Notebook: an antibody Fv against an actinomycete DUF1918 domain

The target is a DUF1918 domain-containing protein from Actinomycetes, possibly one domain of the full protein: MKAQPGDWLIVERGDVDHHARRGRIEEVRGPDGTPPFVVQWSDSDHTVLVAPGPDAHVLTEAEATKSR

The binder is an antibody Fv, each chain numbered sequentially from its own first residue, and the first current lead is: VH: EVQLVESGPALVKPTQTLTLTCSFSGFSVSDSNIFISWIRQPPGKALEWLALINPGSANDYITYSSSLKTRLTISKDTSKSQVVLTMTNMDPVDTATYYCARFYMESDGGGSYVDLWGRGTLVTVSS VL: QPVLTQPPSASGTPGQRVTISCSGSSSNIEKGGASWYQQVPGTAPKLLIYGNSNRPSGVPDRFSGSKSATSASLAISGLQSEDEADYYCAALDLDDGGEFVFGGGTKLTVL

Backbone model:
């Protein structure tokens, strides 16, 4: 999984009553665009360092705009 | 069965380089949210985090304790399921139990934590 | 290096509720998840609480955690003699690329 600042992290949730968590990737801390990422979640006032697992994927800003 | 096993010398002389190996098994390292960490504890004292590495082939993410960064090198051999720590210029104050640990960063920002500890190996630094 | 501050000791009698505090900062406890570890003397630590308040499988529900601003708290209700141990808080500090930091530890005595 690779990303750059401005991309979006989408974390899928296993509960059918909850929507996927969405956050803007502010920084990339791994080498060559790899995790971990500093993420600003849409539902939070804080940034957090995350390492995405198999339940997550990255969208470019253009892809995230089209998928609304 | 998930296991972490530390190996290395029990006794090191001052100024020597310490090499410790963590052999791990029973879990996948293909996920980017799993890390191997080294943590030490001097006798009767607090836990001190040393370093962290992604043990798989997904990337080469590495971090070190800022206070010990110049003395530490962490590396991996993914084909052997091993992580190696070296610490240069050992001193009697470095006498401690050294732990290998499995570390997670949650995908959804729920936390970063150690969920599994090895039993530790005591390293004594004495002339 | 950032530090998390814990009281060096705590005590209680069987059946009581005891709390252990962990004071951090905006770069660690406030932004990251706090975790708590129990260490029985002579053994490796083990995870009690992660993500401020989550219990891993096998940890009794009399152990609970919480966070308020830059501080975390571990509570042990229905205190038992086997709870006599050292307790450490920890958090990821997000300054300067990230370090995992431990508190100084709290020795809990069951009277």
């Amino acid at each position: 999984m690779k990303a750059q600042p401005g991309d979006w992290l989408i974390v899928e949730r296993g509960d059918v009553d909850h929507h996927a968590r969405r956050g803007r990737i502010e920084e990339v801390r791994g080498p060559d665009g790899t995790p971990p990422f500093v993420v600003q979640w849409s539902d939070s006032d804080h940034t957090v360092l995350v390492a995405p697992g198999p339940d997550a994927h990255v969208l470019t800003e253009a892809e995230a705009t089209k998928s609304r | 069965e998930v296991q972490l096993v530390e190996s290395g010398p029990a006794l090191v002389k001052p100024t020597q380089t310490l090499t410790l190996t963590c052999s791990f098994s029973g879990f996948s390292v293909s996920d980017s949210n799993i890390f191997i960490s080294w943590i030490r504890q001097p006798p009767g004292k607090a836990l001190e985090w040393l370093a962290l590495i992604n043990p798989g082939s997904a990337n080469d993410y590495i971090t070190y304790s800022s206070s010990l960064k110049t003395r530490l090198t962490i590396s991996k051999d993914t084909s052997k399921s091993q992580v190696v720590l070296t610490m240069t210029n050992m001193d009697p104050v470095d006498t401690a139990t050294y732990y290998c640990a499995r570390f997670y960063m949650e995908s959804d920002g729920g936390g970063s934590y150690v969920d599994l500890w090895g039993r530790g190996t005591l390293v004594t630094v004495s002339s | 290096q950032p530090v998390l501050t814990q009281p060096p000791s705590a005590s209680g009698t069987p059946g009581q509720r005891v709390t252990i505090s962990c004071s951090g900062s905006s770069s660690n406890i406030e932004k990251g998840g706090a975790s708590w570890y129990q260490q029985v003397p002579g053994t490796a630590p083990k995870l009690l609480i992660y993500g401020n308040s989550n219990r891993p499988s096998g940890v009794p529900d009399r152990f609970s955690g919480s966070k308020s601003a830059t501080s975390a708290s571990l509570a042990i209700s229905g205190l038992q003699s086997e709870d006599e141990a050292d307790y450490y808080c920890a958090a990821l500090d997000l300054d300067d690329g990230g370090e995992f930091v431990f508190g100084g530890g709290t020795k809990l005595t069951v009277l």

Every structure and every outcome below is computed by a structure prediction model, not measured at the bench.

1. The first mutant carries four mutations: heavy D31I, heavy Y61G, heavy S107Y and light L94Y. In the current lead, heavy D31 (CDR-H1) has no steady contact with the target. Heavy Y61 (CDR-H2) lies against target R29 and P36. Heavy S107 (CDR-H3) sits on target P52 and hydrogen-bonds to target D55, while light L94 (CDR-L3) rests on target V48 and L49. The mutant is predicted to bind worse, so the current lead stays. The model does not place the mutant reliably, so no new contacts can be read. Losing the Y61 ring, which glycine cannot replace, may contribute, but four mutations came together and none can be singled out.

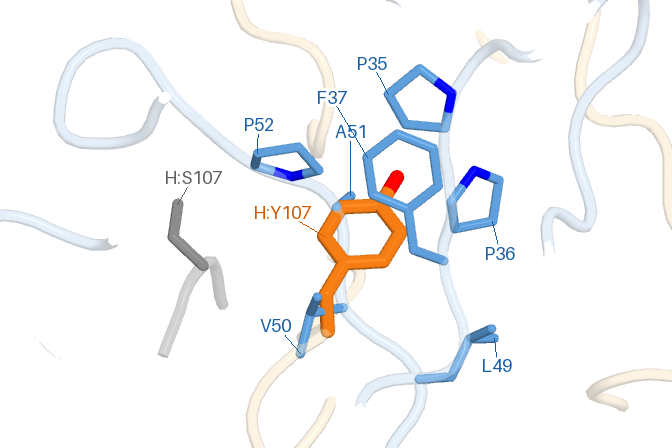
Heavy S107Y laid onto the earlier design's pose, with the old side chain in gray, the new one in orange and target residues, including P52, A51 and V50, in blue. The close-ups each come from a single predicted structure, whose polar contacts are dashed; the text follows the consensus of the predictions, so the two can differ.

2. The next mutant has one mutation, heavy I34V, in CDR-H1. I34 makes no steady contact with the target, and the change only trims a greasy side chain slightly. Even so, the mutant is predicted to bind worse and is dropped. Its predicted placement is too uncertain to yield new contacts, and since the old residue touches nothing on the target, the contacts do not explain the result.

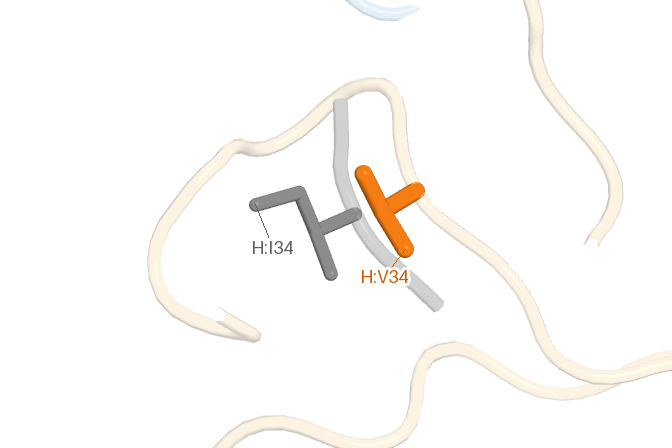
Heavy I34V, with no target residue close enough to be drawn.

3. This mutant combines heavy S57Q (CDR-H2) with light G32N and light G33T (both CDR-L1) and light L92I (CDR-L3). Of the four old residues, only light L92 has a steady contact, against target L49. The mutant is predicted to bind far better, and all four mutations carry forward in the new current lead. Light N32 now comes near target T47, V48 and L49, and I92 keeps its place on L49. Heavy Q57 and light T33 still have no steady contact. In CDR-H3, heavy M105 gains target V50, while heavy E106 settles against target V48 and pairs backbone to backbone with target A51. There are losses too: heavy F35 leaves A51, heavy N59 gives up its hydrogen bond to the backbone of P35, and heavy S107 leaves P52. The gain probably reflects the new CDR-H3 contacts, though which mutation brings them about is unresolved.

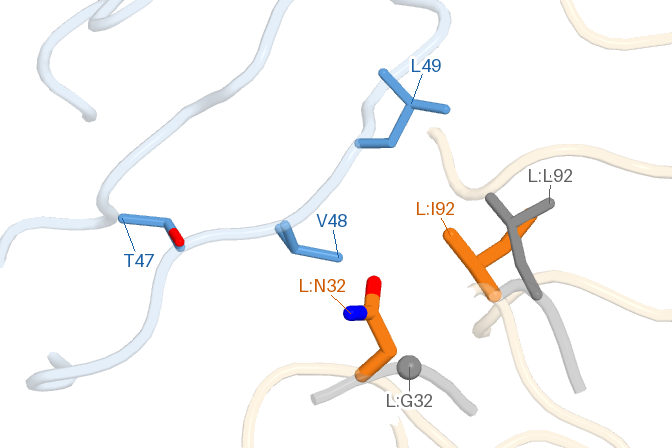
Light G32N and light L92I beside target T47, V48 and L49.

4. Heavy E106A is tested alone. In the current lead, E106 (CDR-H3) lies against target V48 and shares a backbone-to-backbone hydrogen bond with target A51. The mutant is predicted to bind worse, and E106 stays. A106 keeps the backbone bond but no longer reaches V48, and neighboring heavy M105 loses target V50. The likely reason is size: alanine is too short to cover what glutamate's longer side chain covers.

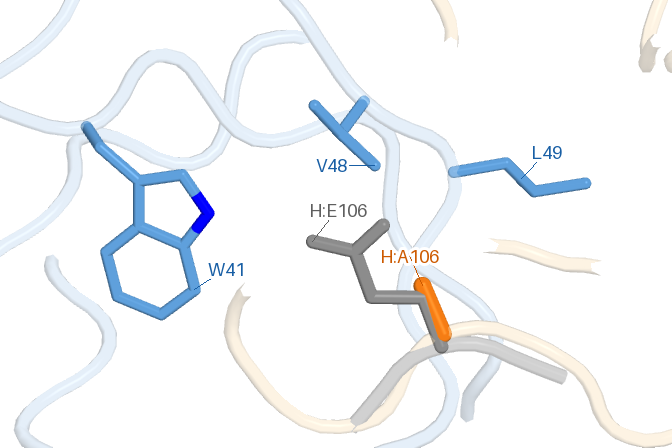
Heavy E106A, with target W41, V48 and L49.

5. Four mutations arrive together: heavy S32G and heavy F35V in CDR-H1, heavy S112N in CDR-H3 and light G98P in CDR-L3. S32 hydrogen-bonds to the backbone of target P52. The others have only slight contacts: F35 near target A51, S112 near target L49, and G98 near target R29 and L49. The mutant is predicted to bind far worse and is set aside. The whole pose shifts. N112 hydrogen-bonds to the backbone of L49 and rests on it, P98 sits against R29, V38 and L49, and light N32 hydrogen-bonds to target T47. Against that, G32 loses the bond to P52, V35 has no steady contact, heavy E106 leaves V48, and heavy Y61 trades R29 and P36 for P35 and A51. Glycine has no side chain to replace serine's hydrogen bond, which may be part of the cost, but the mutant does not separate the four.

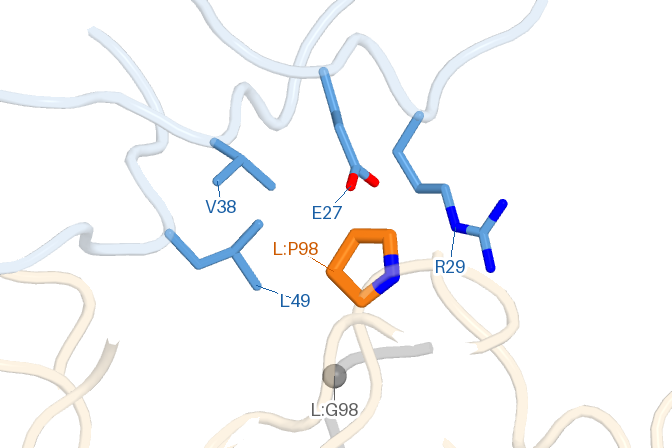
Light G98P, with target E27, R29, V38 and L49.

6. Heavy S112N now stands alone on the current lead, where S112 has only a loose contact with target L49. The mutant is predicted to bind far better and becomes the current lead. N112 hydrogen-bonds to the backbone of L49. Elsewhere, heavy E106 forms a salt bridge with target R21, light K31 makes a backbone hydrogen bond to target T47, and light N32 settles on target V48. Asparagine is longer than serine and still polar, which probably lets it make a bond that serine does not. This result also suggests that S112N is not what sinks the preceding mutant.

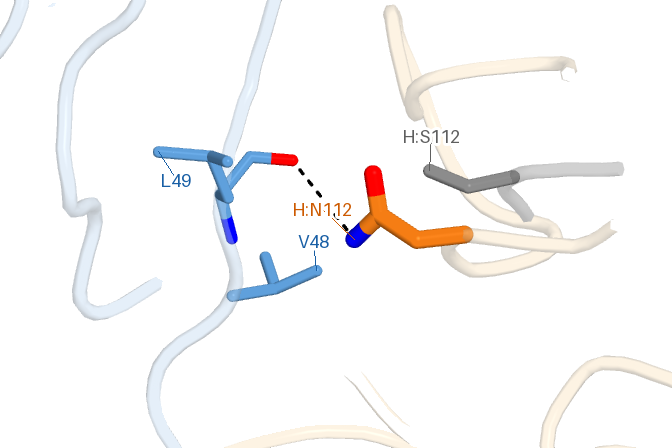
Heavy S112N beside target V48 and L49.

7. Light K31R swaps one positive side chain for another in CDR-L1. K31's steady contact is a backbone hydrogen bond to target T47. The mutant is predicted to bind about equally well, and the current lead keeps K31. R31 retains the backbone bond and adds a salt bridge with target E27, but it also brings its positive charge close to target R29. The attraction and the repulsion may roughly cancel.

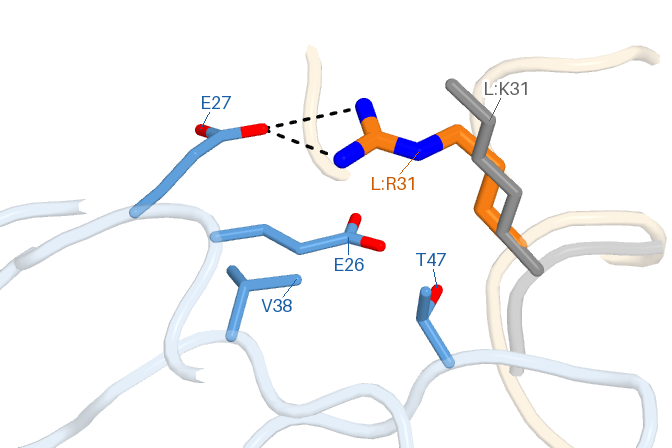
Light K31R, with target E26, E27, V38 and T47.

8. The next mutant changes both chains: heavy D60Y and heavy Y61M in CDR-H2, light N32I in CDR-L1 and light G97Q in CDR-L3. D60 lies near target P31, Y61 sits against target G30 and P36, N32 rests on target V48, and G97 is close to target R29. This mutant is predicted to bind far worse, and none of its mutations is kept. No trustworthy new contacts emerge. Isoleucine cannot hydrogen-bond through its side chain as asparagine can, which may hurt near exposed target backbone, but with four changes at once this is only a possibility.

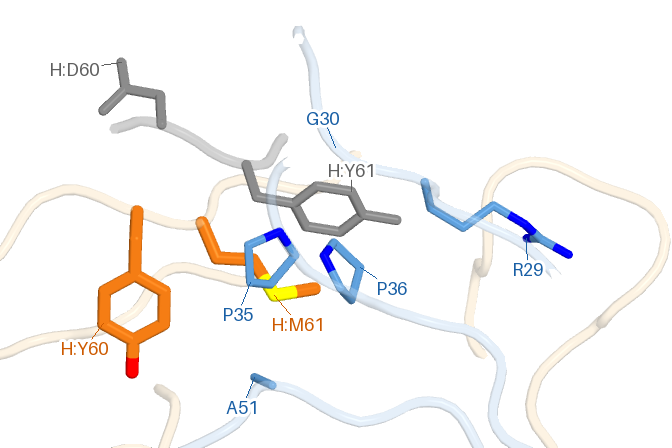
Heavy Y61M and heavy D60Y, with target R29, G30, P35, P36 and A51.

9. Heavy A58S is a small change in CDR-H2, at a residue with no steady contact with the target. The mutant is predicted to bind about as well as the current lead, which stays as it is. S58 has no steady contact either, so a neutral result fits a position that takes no direct part in the interface.

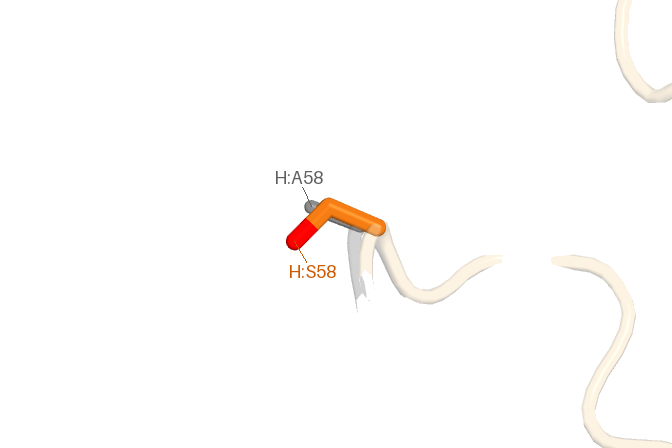
Heavy A58S, with no target residue close enough to be drawn.

10. Three light-chain mutations are combined: K31R and N32D in CDR-L1, and G98V in CDR-L3. K31 holds target T47 through its backbone, N32 rests on target V48, and G98 lies close to target R29. The mutant is predicted to bind better, and all three mutations enter the new current lead. R31 again adds a salt bridge with target E27, near the like charge of R29. D32 stays on V48 and hydrogen-bonds to the backbone of target L49, V98 rests on R29, and neighboring light G97 gains a backbone hydrogen bond to R29. Since K31R alone is about neutral on the previous lead, the gain more likely comes from N32D, G98V or the combination.

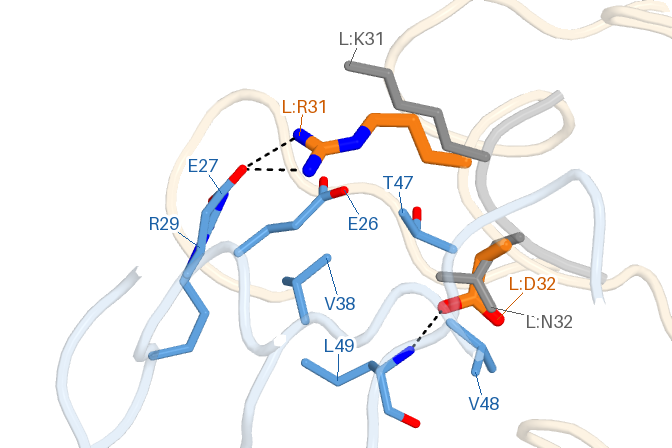
Light K31R and light N32D, with target E26, E27, R29, V38, T47, V48 and L49.

11. Heavy F35H replaces one aromatic ring with a more polar one in CDR-H1. F35 lies loosely near target A51. The mutant is predicted to bind worse, so F35 remains. H35 has the same loose contact with A51, but heavy M105 loses its hold on target V50. A polar ring is probably less at home than phenylalanine beside a greasy alanine.

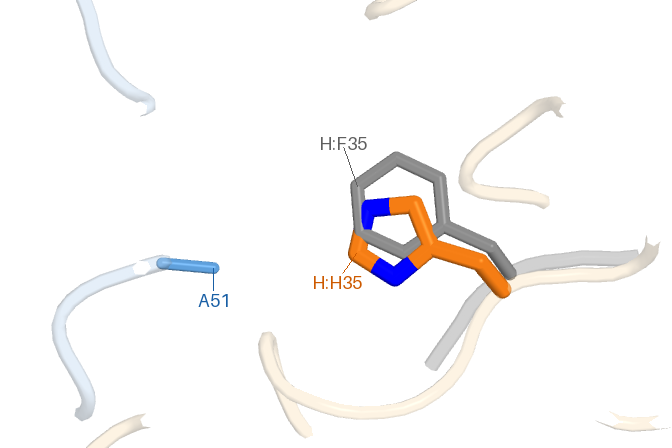
Heavy F35H beside target A51.

12. This mutant joins heavy Y61P (CDR-H2), heavy G109R (CDR-H3) and light L94R (CDR-L3). Y61 lies against target G30 and P36, G109 is near target R21, and L94 both rests on target R29 and makes a backbone hydrogen bond to it. The mutant is predicted to bind far worse and goes no further. The predicted arrangement is too unsure to give new contacts. Two of the mutations put arginine where the old residue neighbors a target arginine, so charge repulsion is a plausible part of the cost, though Y61P cannot be excluded.

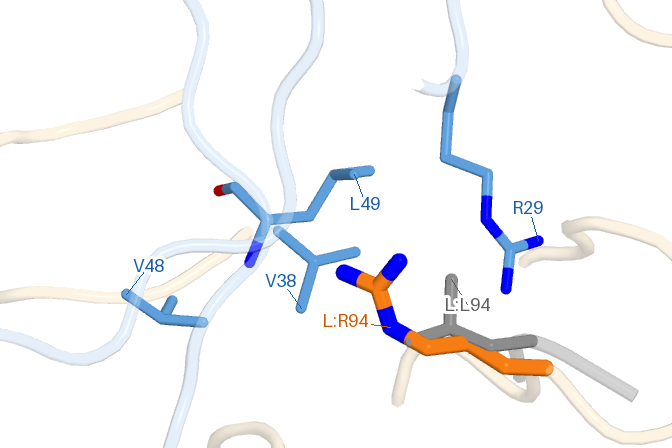
Light L94R laid onto the earlier design's pose, with target R29, V38, V48 and L49.

13. Heavy Y61L, heavy E106W, light D32M and light G97Y are made together. Y61 covers target G30 and P36. E106 has a salt bridge with target R21, a hydrogen bond to target W41, contact with V48 and the backbone pairing with A51. D32 rests on V48 and hydrogen-bonds to the backbone of L49, and G97 holds R29 through its backbone. The mutant is predicted to bind far worse, leaving the current lead unchanged. L61 keeps only P36, W106 has just loose contacts with V48, L49 and V50, M32 sits on T47 and V48 without the bond to L49, and Y97 has no steady contact. Heavy D108 loses V11 and its salt bridge with R21, and light R31 loses its backbone bond to T47. Heavy S32 and F35 gain contacts around A51 and G53, evidently not enough to compensate. Uncharged tryptophan cannot form glutamate's salt bridge with R21, which may explain part of the drop.

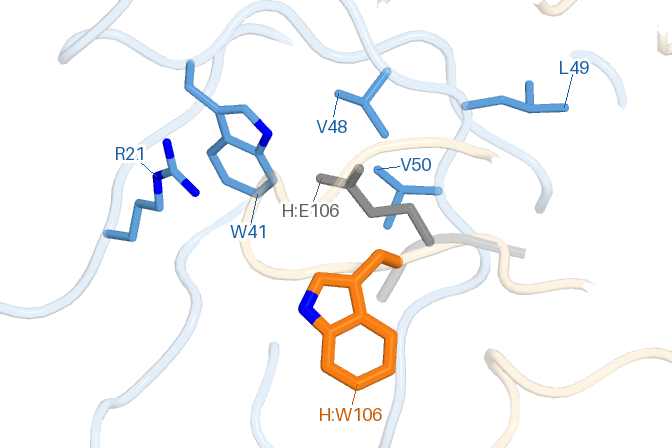
Heavy E106W, with target R21, W41, V48, L49 and V50.

14. Four heavy-chain mutations follow: S32F in CDR-H1, with S107F, D108N and N112Y in CDR-H3. S32 hydrogen-bonds to the backbone of target P52, and N112 does the same to L49. S107 lies loosely among target W41, V50, A51 and G53, while D108 sits on V11 and forms salt bridges with R13 and R21. The mutant is predicted to bind far worse and is rejected. Its pose is too doubtful for any new contact to be trusted. Asparagine lacks the negative charge that D108 offers two arginines, a likely but unisolated part of the loss.

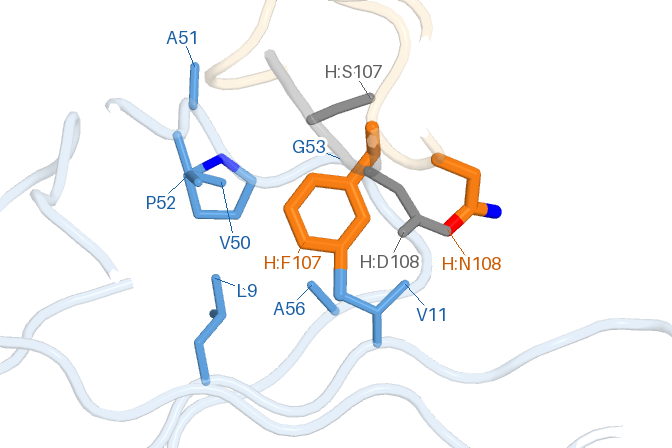
Heavy S107F and heavy D108N, with target L9, V11, V50, A51, P52, G53 and A56.

15. This mutant has heavy E106I and heavy S107G in CDR-H3, light N52F in CDR-L2 and light L94W in CDR-L3. E106 contacts R21, W41, V48 and A51 as before, S107 is loosely placed near W41, V50, A51 and G53, N52 is near target H46, and L94 holds R29. The mutant is predicted to bind far worse and is not adopted. Once more, the model settles on no dependable set of new contacts. Isoleucine can cover greasy surface but cannot pair with R21's charge, which may matter here, though the other three mutations may share the blame.

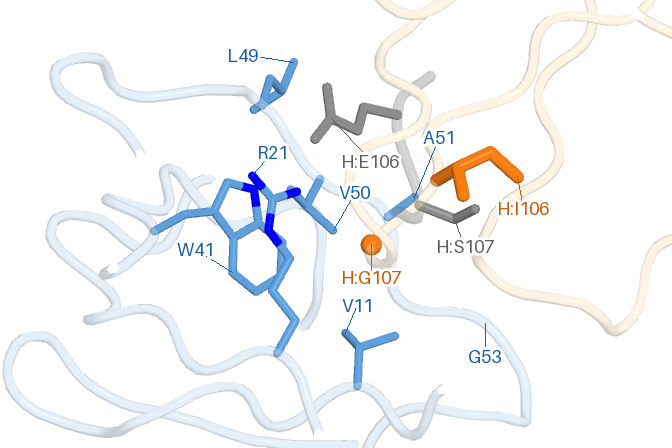
Heavy E106I and heavy S107G, with target V11, R21, W41, L49, V50, A51 and G53.

The overall best is the mutant with light K31R, N32D and G98V, built on the earlier heavy S57Q and S112N and light G33T and L92I. It is predicted to bind far better than the starting design: VH: EVQLVESGPALVKPTQTLTLTCSFSGFSVSDSNIFISWIRQPPGKALEWLALINPGQANDYITYSSSLKTRLTISKDTSKSQVVLTMTNMDPVDTATYYCARFYMESDGGGNYVDLWGRGTLVTVSS VL: QPVLTQPPSASGTPGQRVTISCSGSSSNIERDTASWYQQVPGTAPKLLIYGNSNRPSGVPDRFSGSKSATSASLAISGLQSEDEADYYCAAIDLDDGVEFVFGGGTKLTVL

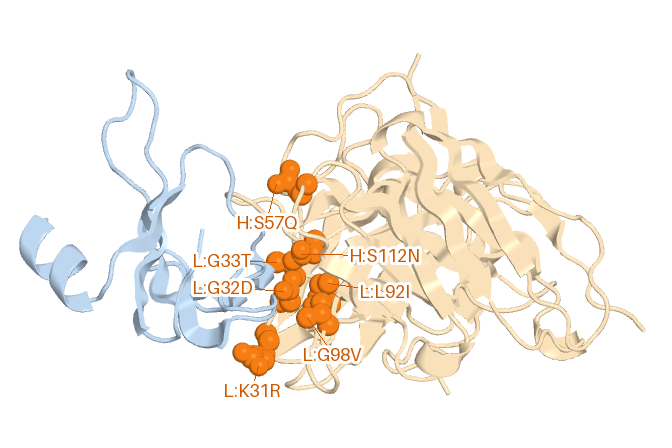
The whole final complex, with the target in pale blue, the binder in pale orange and the side chains that differ from the start as orange spheres.

What this target wants from a binder

The predictions favor a heavy chain that brings negative charge to the target's arginines. Heavy E106 is the best-supported case: shortening it to alanine alone is predicted to weaken binding, and tryptophan and isoleucine appear only in mutants that fare far worse. Heavy D108, facing R13 and R21, fits the same idea, but its only replacement came within a group.

They also favor compact polar side chains that hydrogen-bond to the target's backbone. Heavy N112, at L49, has the clearest support, since S112N improves the prediction by itself. Heavy S32 at P52 and light D32 at L49 look useful in the same way, with less certainty because their changes were always grouped.

Around these bonds, the target offers greasy surface at P36, V48, L49, V50 and A51. Heavy M105 and light I92 fill part of it, and heavy Y61 covers G30 and P36. Glycine, methionine, proline and leucine at 61 all occur in losing groups, so keeping tyrosine is sensible but not proven. Heavy F35 and I34 are best left alone, as even mild single changes there are predicted to cost binding.

Near R29, light L94, G97 and V98 suggest small or greasy residues and free backbone. Added positive charge there is a risk, though light R31 is tolerated, perhaps because E27 balances it. Bulky replacements at heavy 107 and light 94 are also best avoided, with the caution that each was tested only alongside other mutations.